# Tuning a minibinder against isopentenyl-diphosphate delta-isomerase

A cysteine near the end of the target chain marks this binding site, a mostly helical surface on isopentenyl-diphosphate delta-isomerase from Bacteroidota. All structures and binding outcomes here are computed, not measured.

Target sequence: MMDSVILVDENDNAIGIMEKMEAHEKGQLHRAFSVIVFNSQGEMLIQKRAATKYHSGGLWTNACCSHPTPKEEIELTVRKRLRYEMGIELSPQFVYKFVYQTNLDQNLIEHEVDYVFRGIYDGEPVVNVEEVEAWKFISMADLANEMAANPDQYTYWFKLMVNHPEFQYLVCNQ

Starting minibinder, 74 residues: QKFETLQEMVDFLEDLKKKAKTKKEKKKFLQILEAFYFGLVVGGGPIYDFDASEEEYERAKELFQKMIDEFKNQ

The two are predicted to dock like this:
Amino acid sequence: MMDSVILVDENDNAIGIMEKMEAHEKGQLHRAFSVIVFNSQGEMLIQKRAATKYHSGGLWTNACCSHPTPKEEIELTVRKRLRYEMGIELSPQFVYKFVYQTNLDQNLIEHEVDYVFRGIYDGEPVVNVEEVEAWKFISMADLANEMAANPDQYTYWFKLMVNHPEFQYLVCNQ
Amino acid sequence: QKFETLQEMVDFLEDLKKKAKTKKEKKKFLQILEAFYFGLVVGGGPIYDFDASEEEYERAKELFQKMIDEFKNQ
Repeated sequence: MMDSVILVDENDNAIGIMEKMEAHEKGQLHRAFSVIVFNSQGEMLIQKRAATKYHSGGLWTNACCSHPTPKEEIELTVRKRLRYEMGIELSPQFVYKFVYQTNLDQNLIEHEVDYVFRGIYDGEPVVNVEEVEAWKFISMADLANEMAANPDQYTYWFKLMVNHPEFQYLVCNQ
Repeated sequence: QKFETLQEMVDFLEDLKKKAKTKKEKKKFLQILEAFYFGLVVGGGPIYDFDASEEEYERAKELFQKMIDEFKNQ
């Protein structure tokens, strides 16, 4: 499968496609998605990215993230990626999007319209060890304390995502 | 629920605590309390940008942590 991303303008209108690594090398604005998963106890599922990932390896983040492809609807890509990385079969629901830009390691630039999806799962993930080094469900209070104490152990986008006003409303309305 | 001051948020949560009587209500209160605690500790977003001193924020964080600990031991 070709690893292409969907390029967008500042209003999130699709304007083309580009190979994934080229988009990150050039800092081109493109679509991405992130999946947040809670269990019925209100704990969040977080994963530690495998050290071999092309950026941000070894950092903690939401349940999974990737890029929609031009070939399929984003909801299907989300379902497939969640199953691939975490062994979870869900159809998460879109909740909000946000734009960010940051420098990553290896001279890559992440410049994304990130579509955030949410799901509920009470089972145990079966992780793909090539993508995911570790996982846990964590209470929101413990996550807050760990992120405050060790912010460099979390991905840049995860910190932005959980500080977003829509995330706060989403957590409060569970 | 929108709050104009940090104290309004604290008062709201203390009122919710008093109203939580059943096991189900207490579990829901704990989830709400943890969400507000998360935003207070980690967040700097628009919801939690109160005109309050650093000391007032630290007291609120300590109060919320104490309430969380109490409810987890129930």

The binder lays its second helix across two target stretches, Met140 to Asn145 and Val162 to Cys172. The following loop and the third helix add further contacts. Each round mutates the template, meaning the best design so far, so mutated residues always belong to the binder.

1. Is binding diminished by Ile68 to Val? Prediction: no, it is undiminished. Both side chains rest against target Ala141 from the third helix, so the extra carbon of isoleucine seems dispensable. The template keeps Ile68.

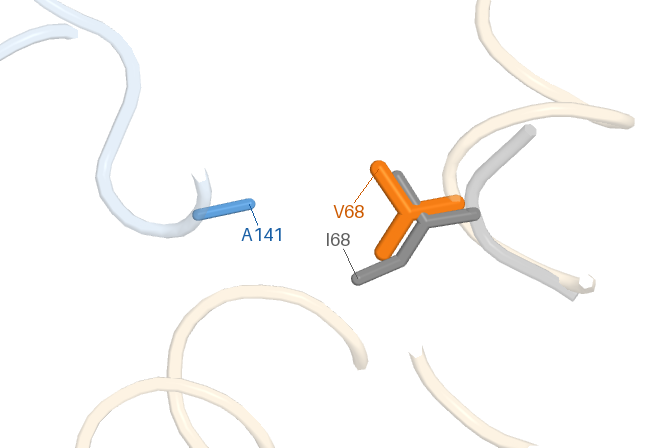
Ile68 to Val beside target Ala141, with the old side chain gray, the new one orange and the target blue. Throughout, dashed lines are the polar contacts of just the one model drawn; a bond that most other predictions lack is treated as absent in the text.

2. Would Phe38 to Ala make the binder better? Prediction: probably not; it looks worse. From the second helix, Phe38 reaches into a hydrophobic pocket formed by target Met140, Leu143, Ala144, Val162 and Phe167. Alanine only grazes Met140 and Ala144. Contacts shift elsewhere too, but the emptied pocket is the likely cost, and Phe38 stays.

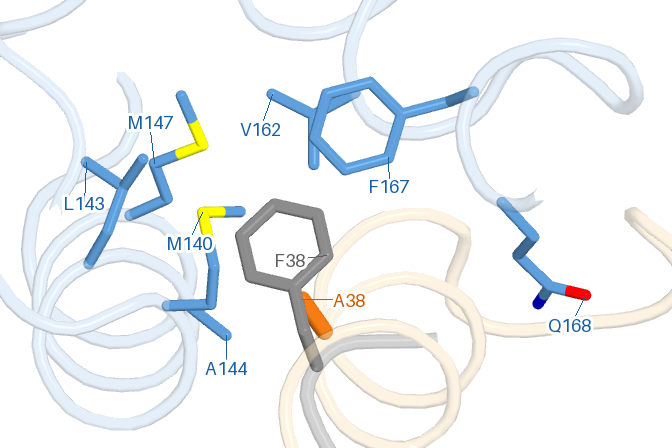
Phe38 to Ala among target Met140, Leu143, Ala144, Val162 and Phe167.

3. Does Phe38 to Tyr make the binder bind better? Prediction: no, it binds worse. Tyrosine gains a hydrogen bond to the backbone of target Val162 but stops packing against that residue and Leu143. The bond may not repay the cost of fitting a polar hydroxyl into a greasy pocket.

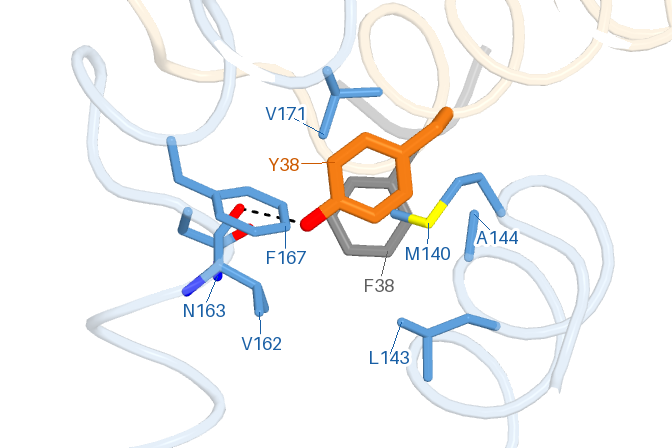
Phe38 to Tyr with target Met140, Leu143, Val162 and Phe167.

4. Is Phe38 to Leu expected to increase affinity? Prediction: no; little change is expected. Leucine reaches the same target residues as phenylalanine, which suggests that the pocket needs nonpolar bulk and reach more than an aromatic ring. The template retains Phe38.

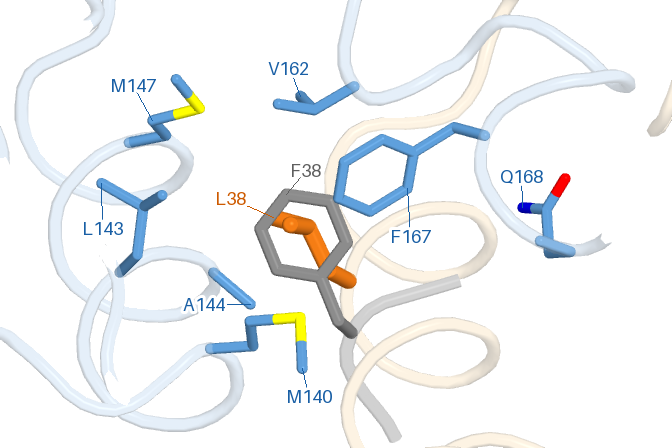
Phe38 to Leu among target Met140, Leu143, Ala144, Val162 and Phe167.

5. Does Glu34 to Arg favor or disfavor binding? Prediction: it strongly disfavors binding. Glu34, on the second helix, lies against target Ala141. With arginine the binder cannot be placed reliably, so there are no new contacts to interpret. Greater bulk or loss of the negative charge could be responsible.

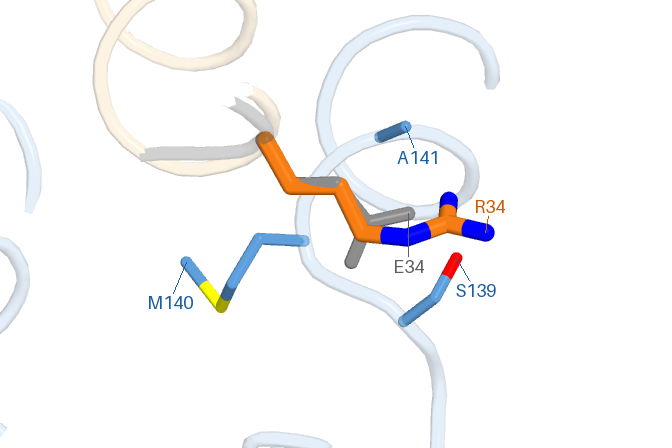
Glu34 to Arg, overlaid on the template's pose, near target Ser139, Met140 and Ala141.

6. Is binding diminished when Phe38 to Leu is paired with Gly39 to Leu? Prediction: yes, diminished. Leu39 presses against target Gln168, which glycine hardly reaches, but Leu38 now holds only Ala144 and Val162 in the target pocket. Since Leu38 alone is tolerated, its bulky new neighbor may be lifting it partly out. Neither mutation is kept.

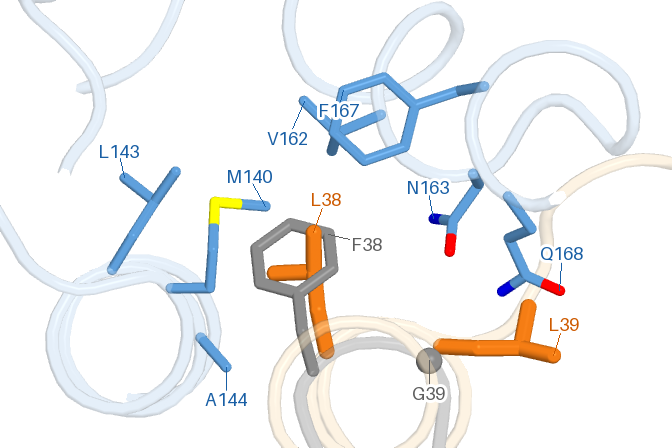
Phe38 to Leu and Gly39 to Leu with target Ala144, Val162 and Gln168.

7. Would Ala35 to Arg with Phe36 to Leu make the binder better? Prediction: probably not; it looks unchanged. On the second helix, position 35 keeps its contact with target Val171 but loses Cys172, while Leu36 touches Cys172 as phenylalanine does. The pair adds no new contact and is not carried forward.

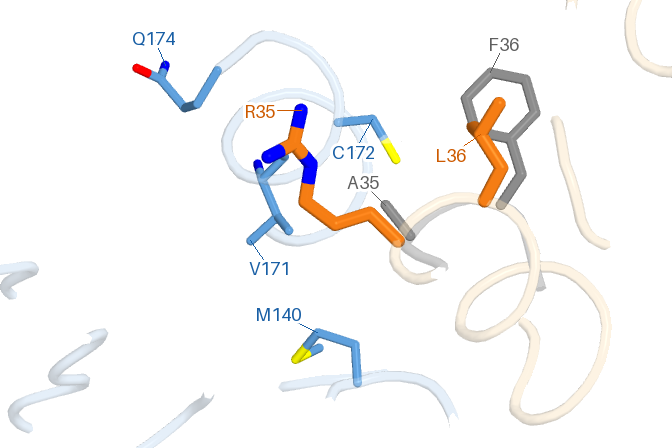
Ala35 to Arg and Phe36 to Leu beside target Val171 and Cys172.

8. Does Glu34 to Trp improve binding? Prediction: no, it binds far worse. Glutamate's contact with target Ala141 again gives way to an uncertain binding arrangement. Tryptophan and arginine both add bulk and remove the acid, so these rounds cannot separate size from charge. Glu34 stays.

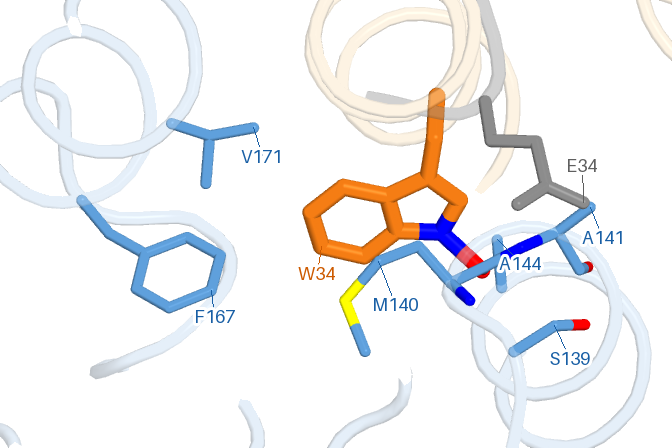
Glu34 to Trp near target Ser139, Met140 and Ala141.

9. Is Gly39 to Val expected to increase affinity? Prediction: yes, an increase is expected. Where glycine only brushes target Gln168, valine nestles against both Gln168 and Cys172. A compact nonpolar side chain plausibly fills a gap between the second helix and the target. This variant becomes the template.

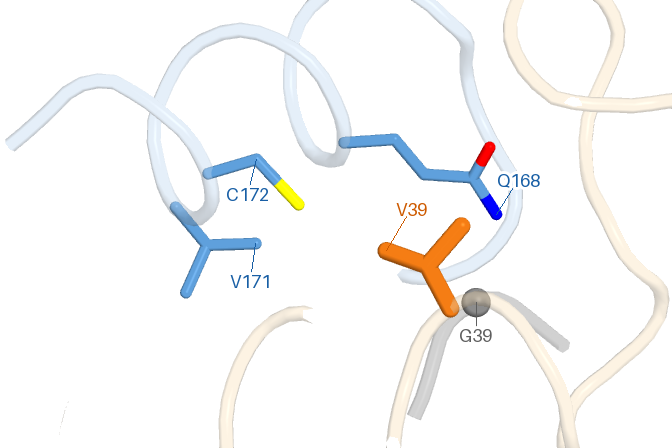
Gly39 to Val with target Gln168, Val171 and Cys172.

10. Does Phe38 to Val favor or disfavor binding? Prediction: it strongly disfavors binding. Valine retains target Met140, Ala144 and Val162 but misses Leu143, Met147 and Phe167, which Phe38 reaches in this template. Binder Val39 also loses target Cys172. Valine is probably too short, though length alone does not explain a larger penalty than alanine incurs on the earlier template.

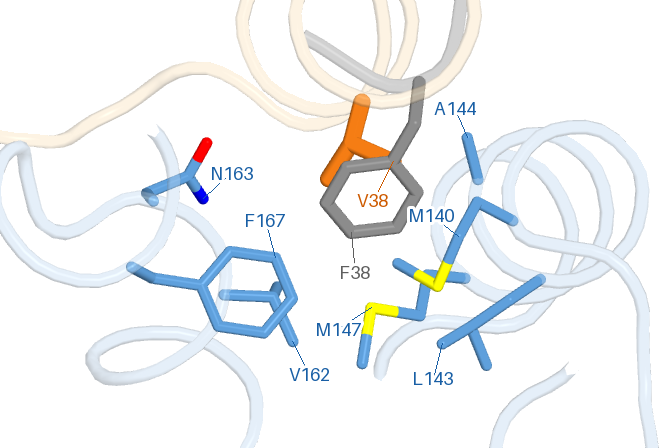
Phe38 to Val among target Met140, Leu143, Met147, Val162 and Phe167.

11. Is binding diminished by Gln31 to Arg together with Ala35 to Asn? Prediction: no; it is enhanced. On the second helix, Gln31 lies against target Gln41 and Gly42, whereas Arg31 keeps Gly42 and hydrogen bonds to the backbone of Gln174. Asn35 gives up alanine's contact with target Cys172 but stays against Val171 and bonds to its backbone. Either new bond could help, and the mutations enter the template together.

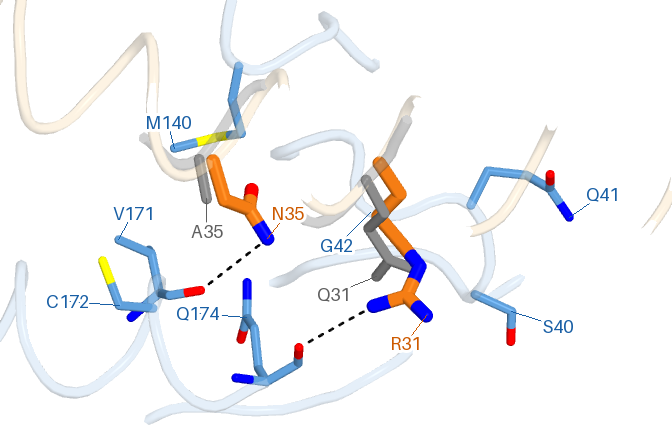
Gln31 to Arg and Ala35 to Asn with target Gln41, Gly42, Val171 and Gln174.

12. Would Asn35 to Lys make the binder better? Prediction: probably not; it looks worse. Lysine still touches target Val171, but the backbone hydrogen bond disappears. The short amide seems better placed to make that bond than a long, flexible amine, and Asn35 stays.

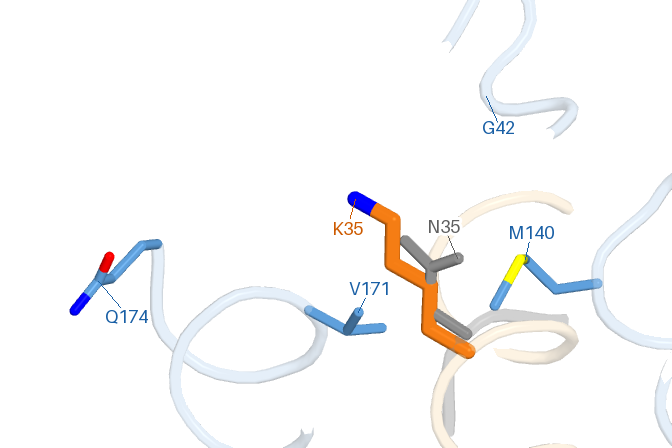
Asn35 to Lys near target Val171 and Gln174.

13. Does Pro46 to Arg make the binder bind better? Prediction: yes, binding goes up. This loop position trades packing against target Pro165 for a hydrogen bond to Asn163. Arginine's reach and polar tip probably suit that amide, and removing proline may also relax the loop. Arg46 joins the template.

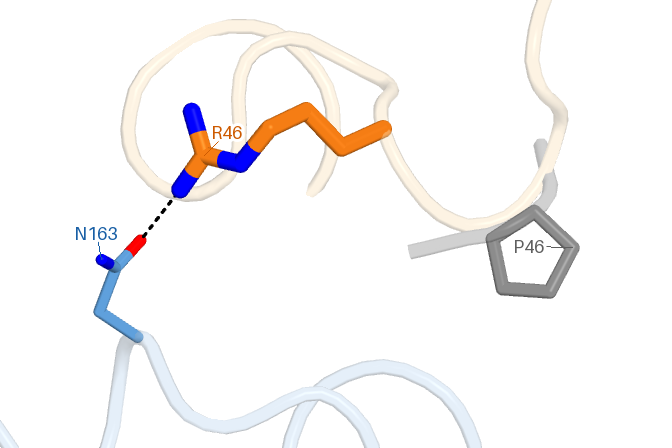
Pro46 to Arg beside target Asn163, with the old binder overlaid on the new pose.

14. Is Gln65 to Lys expected to increase affinity? Prediction: no; little change is expected. Gln65, on the third helix, hydrogen bonds to target Asn145, which lysine only skims. That bond appears to contribute little, perhaps because water can replace it. The template is unchanged.

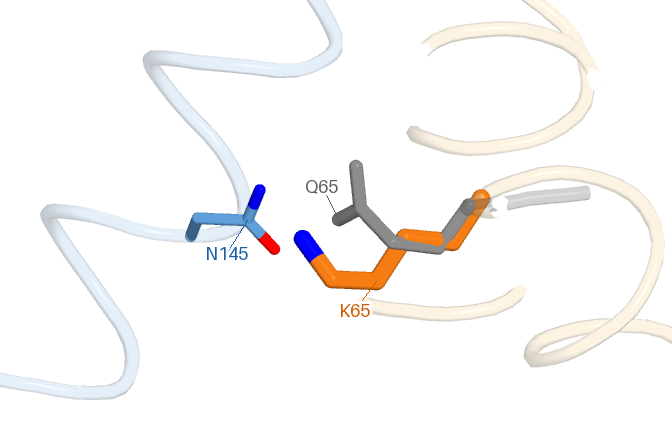
Gln65 to Lys beside target Asn145.

15. Does Arg46 to Lys with Ile47 to Pro favor or disfavor binding? Prediction: it disfavors binding. Lys46 loses the hydrogen bond to target Asn163. Next along the loop, Pro47 keeps target Gln168 and Tyr169 and adds a bond from its own backbone to Tyr169, but loses Pro165. Either mutation could be at fault, and neither is kept.

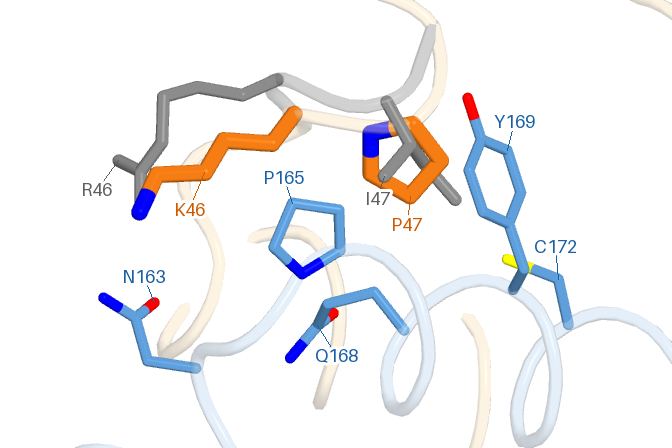
Arg46 to Lys and Ile47 to Pro with target Asn163, Pro165, Gln168 and Tyr169.

16. Is binding diminished by Lys72 to Arg? Prediction: no, it stays about the same. Both residues form a salt bridge from the third helix to target Asp142. Arg72 adds a hydrogen bond to target Ser139, and binder Arg46 gains one to the backbone of target Asn163. These bring no evident benefit, so Lys72 stays.

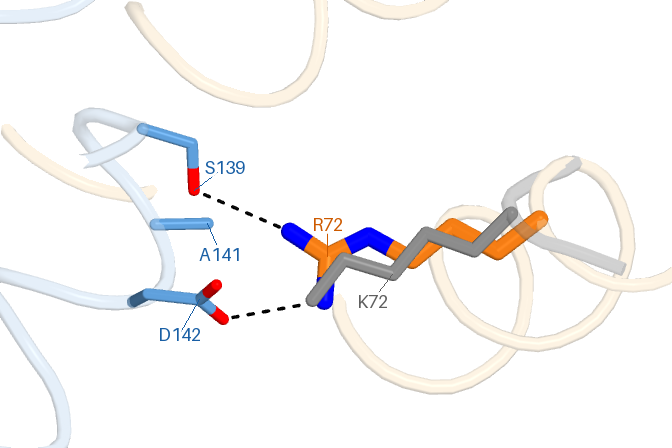
Lys72 to Arg near target Ser139 and Asp142.

17. Would Phe38 to Tyr with Gln65 to Ser make the binder better? Prediction: probably not; it looks worse. Tyr38 again swaps packing against target Val162 for a backbone bond, though here it keeps Leu143 and adds Val171. Ser65 lets go of target Asn145, and binder Arg46 loses its bond to target Asn163. Round 3 makes tyrosine the likelier cause, but serine is not tested alone.

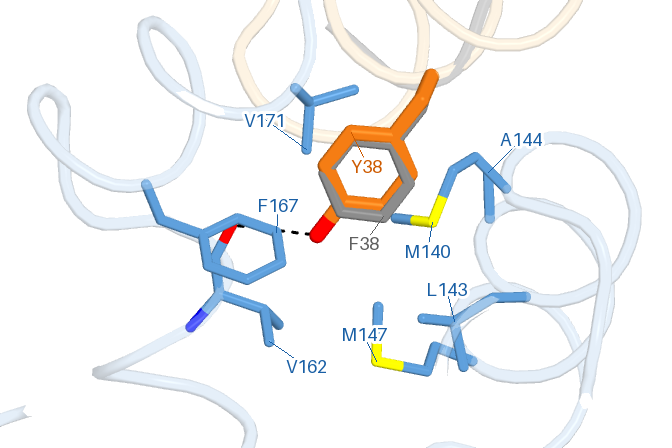
Phe38 to Tyr among target Met140, Leu143, Val162, Phe167 and Val171.

18. Does Lys72 to Leu improve binding? Prediction: no, binding stays about the same. Leucine gives up the salt bridge to target Asp142 and finds no lasting contact in its place. As round 16 also suggests, this position seems to have little influence. The template keeps Lys72.

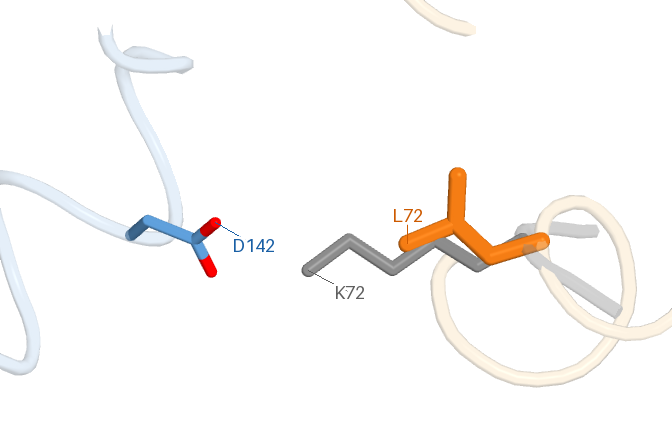
Lys72 to Leu beside target Asp142.

The best design is the template from round 13, carrying Gln31 to Arg, Ala35 to Asn, Gly39 to Val and Pro46 to Arg. It is predicted to bind far better than the start, with a confidently modelled interface.

Final sequence: QKFETLQEMVDFLEDLKKKAKTKKEKKKFLRILENFYFVLVVGGGRIYDFDASEEEYERAKELFQKMIDEFKNQ

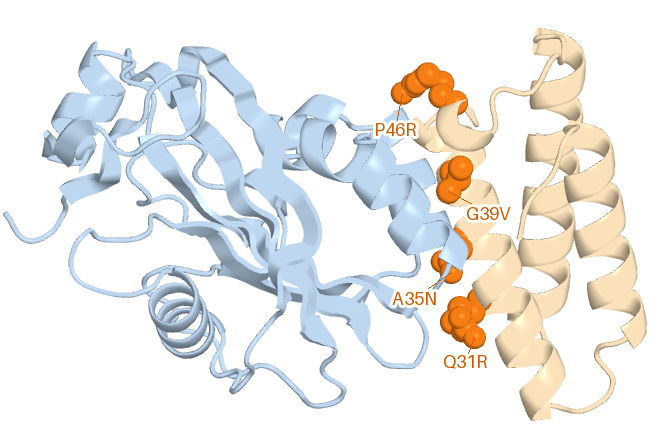
The final complex, with the target pale blue, the binder pale orange and the side chains that differ from the start as orange spheres.

What does this target want from a binder? The predictions favor a large nonpolar side chain at binder position 38, phenylalanine or leucine, reaching target Leu143 and Phe167. Around it they favor glutamate at 34, a compact valine at 39 against target Gln168 and Cys172, and asparagine at 35 bonding to the backbone of target Val171. Arg31 accompanies Asn35, but its own contribution is unresolved, and its bond to target Gln174 is absent from the final model. In the loop, they favor Arg46 reaching target Asn163, with Ile47 retained beside it.

Third-helix positions 65, 68 and 72 tolerate the single mutations tried. The changes predicted to cost binding are short or hydroxyl-bearing side chains at 38, bulky replacements for Glu34, leucines at both 38 and 39, lysine in place of Asn35, and Lys46 combined with Pro47.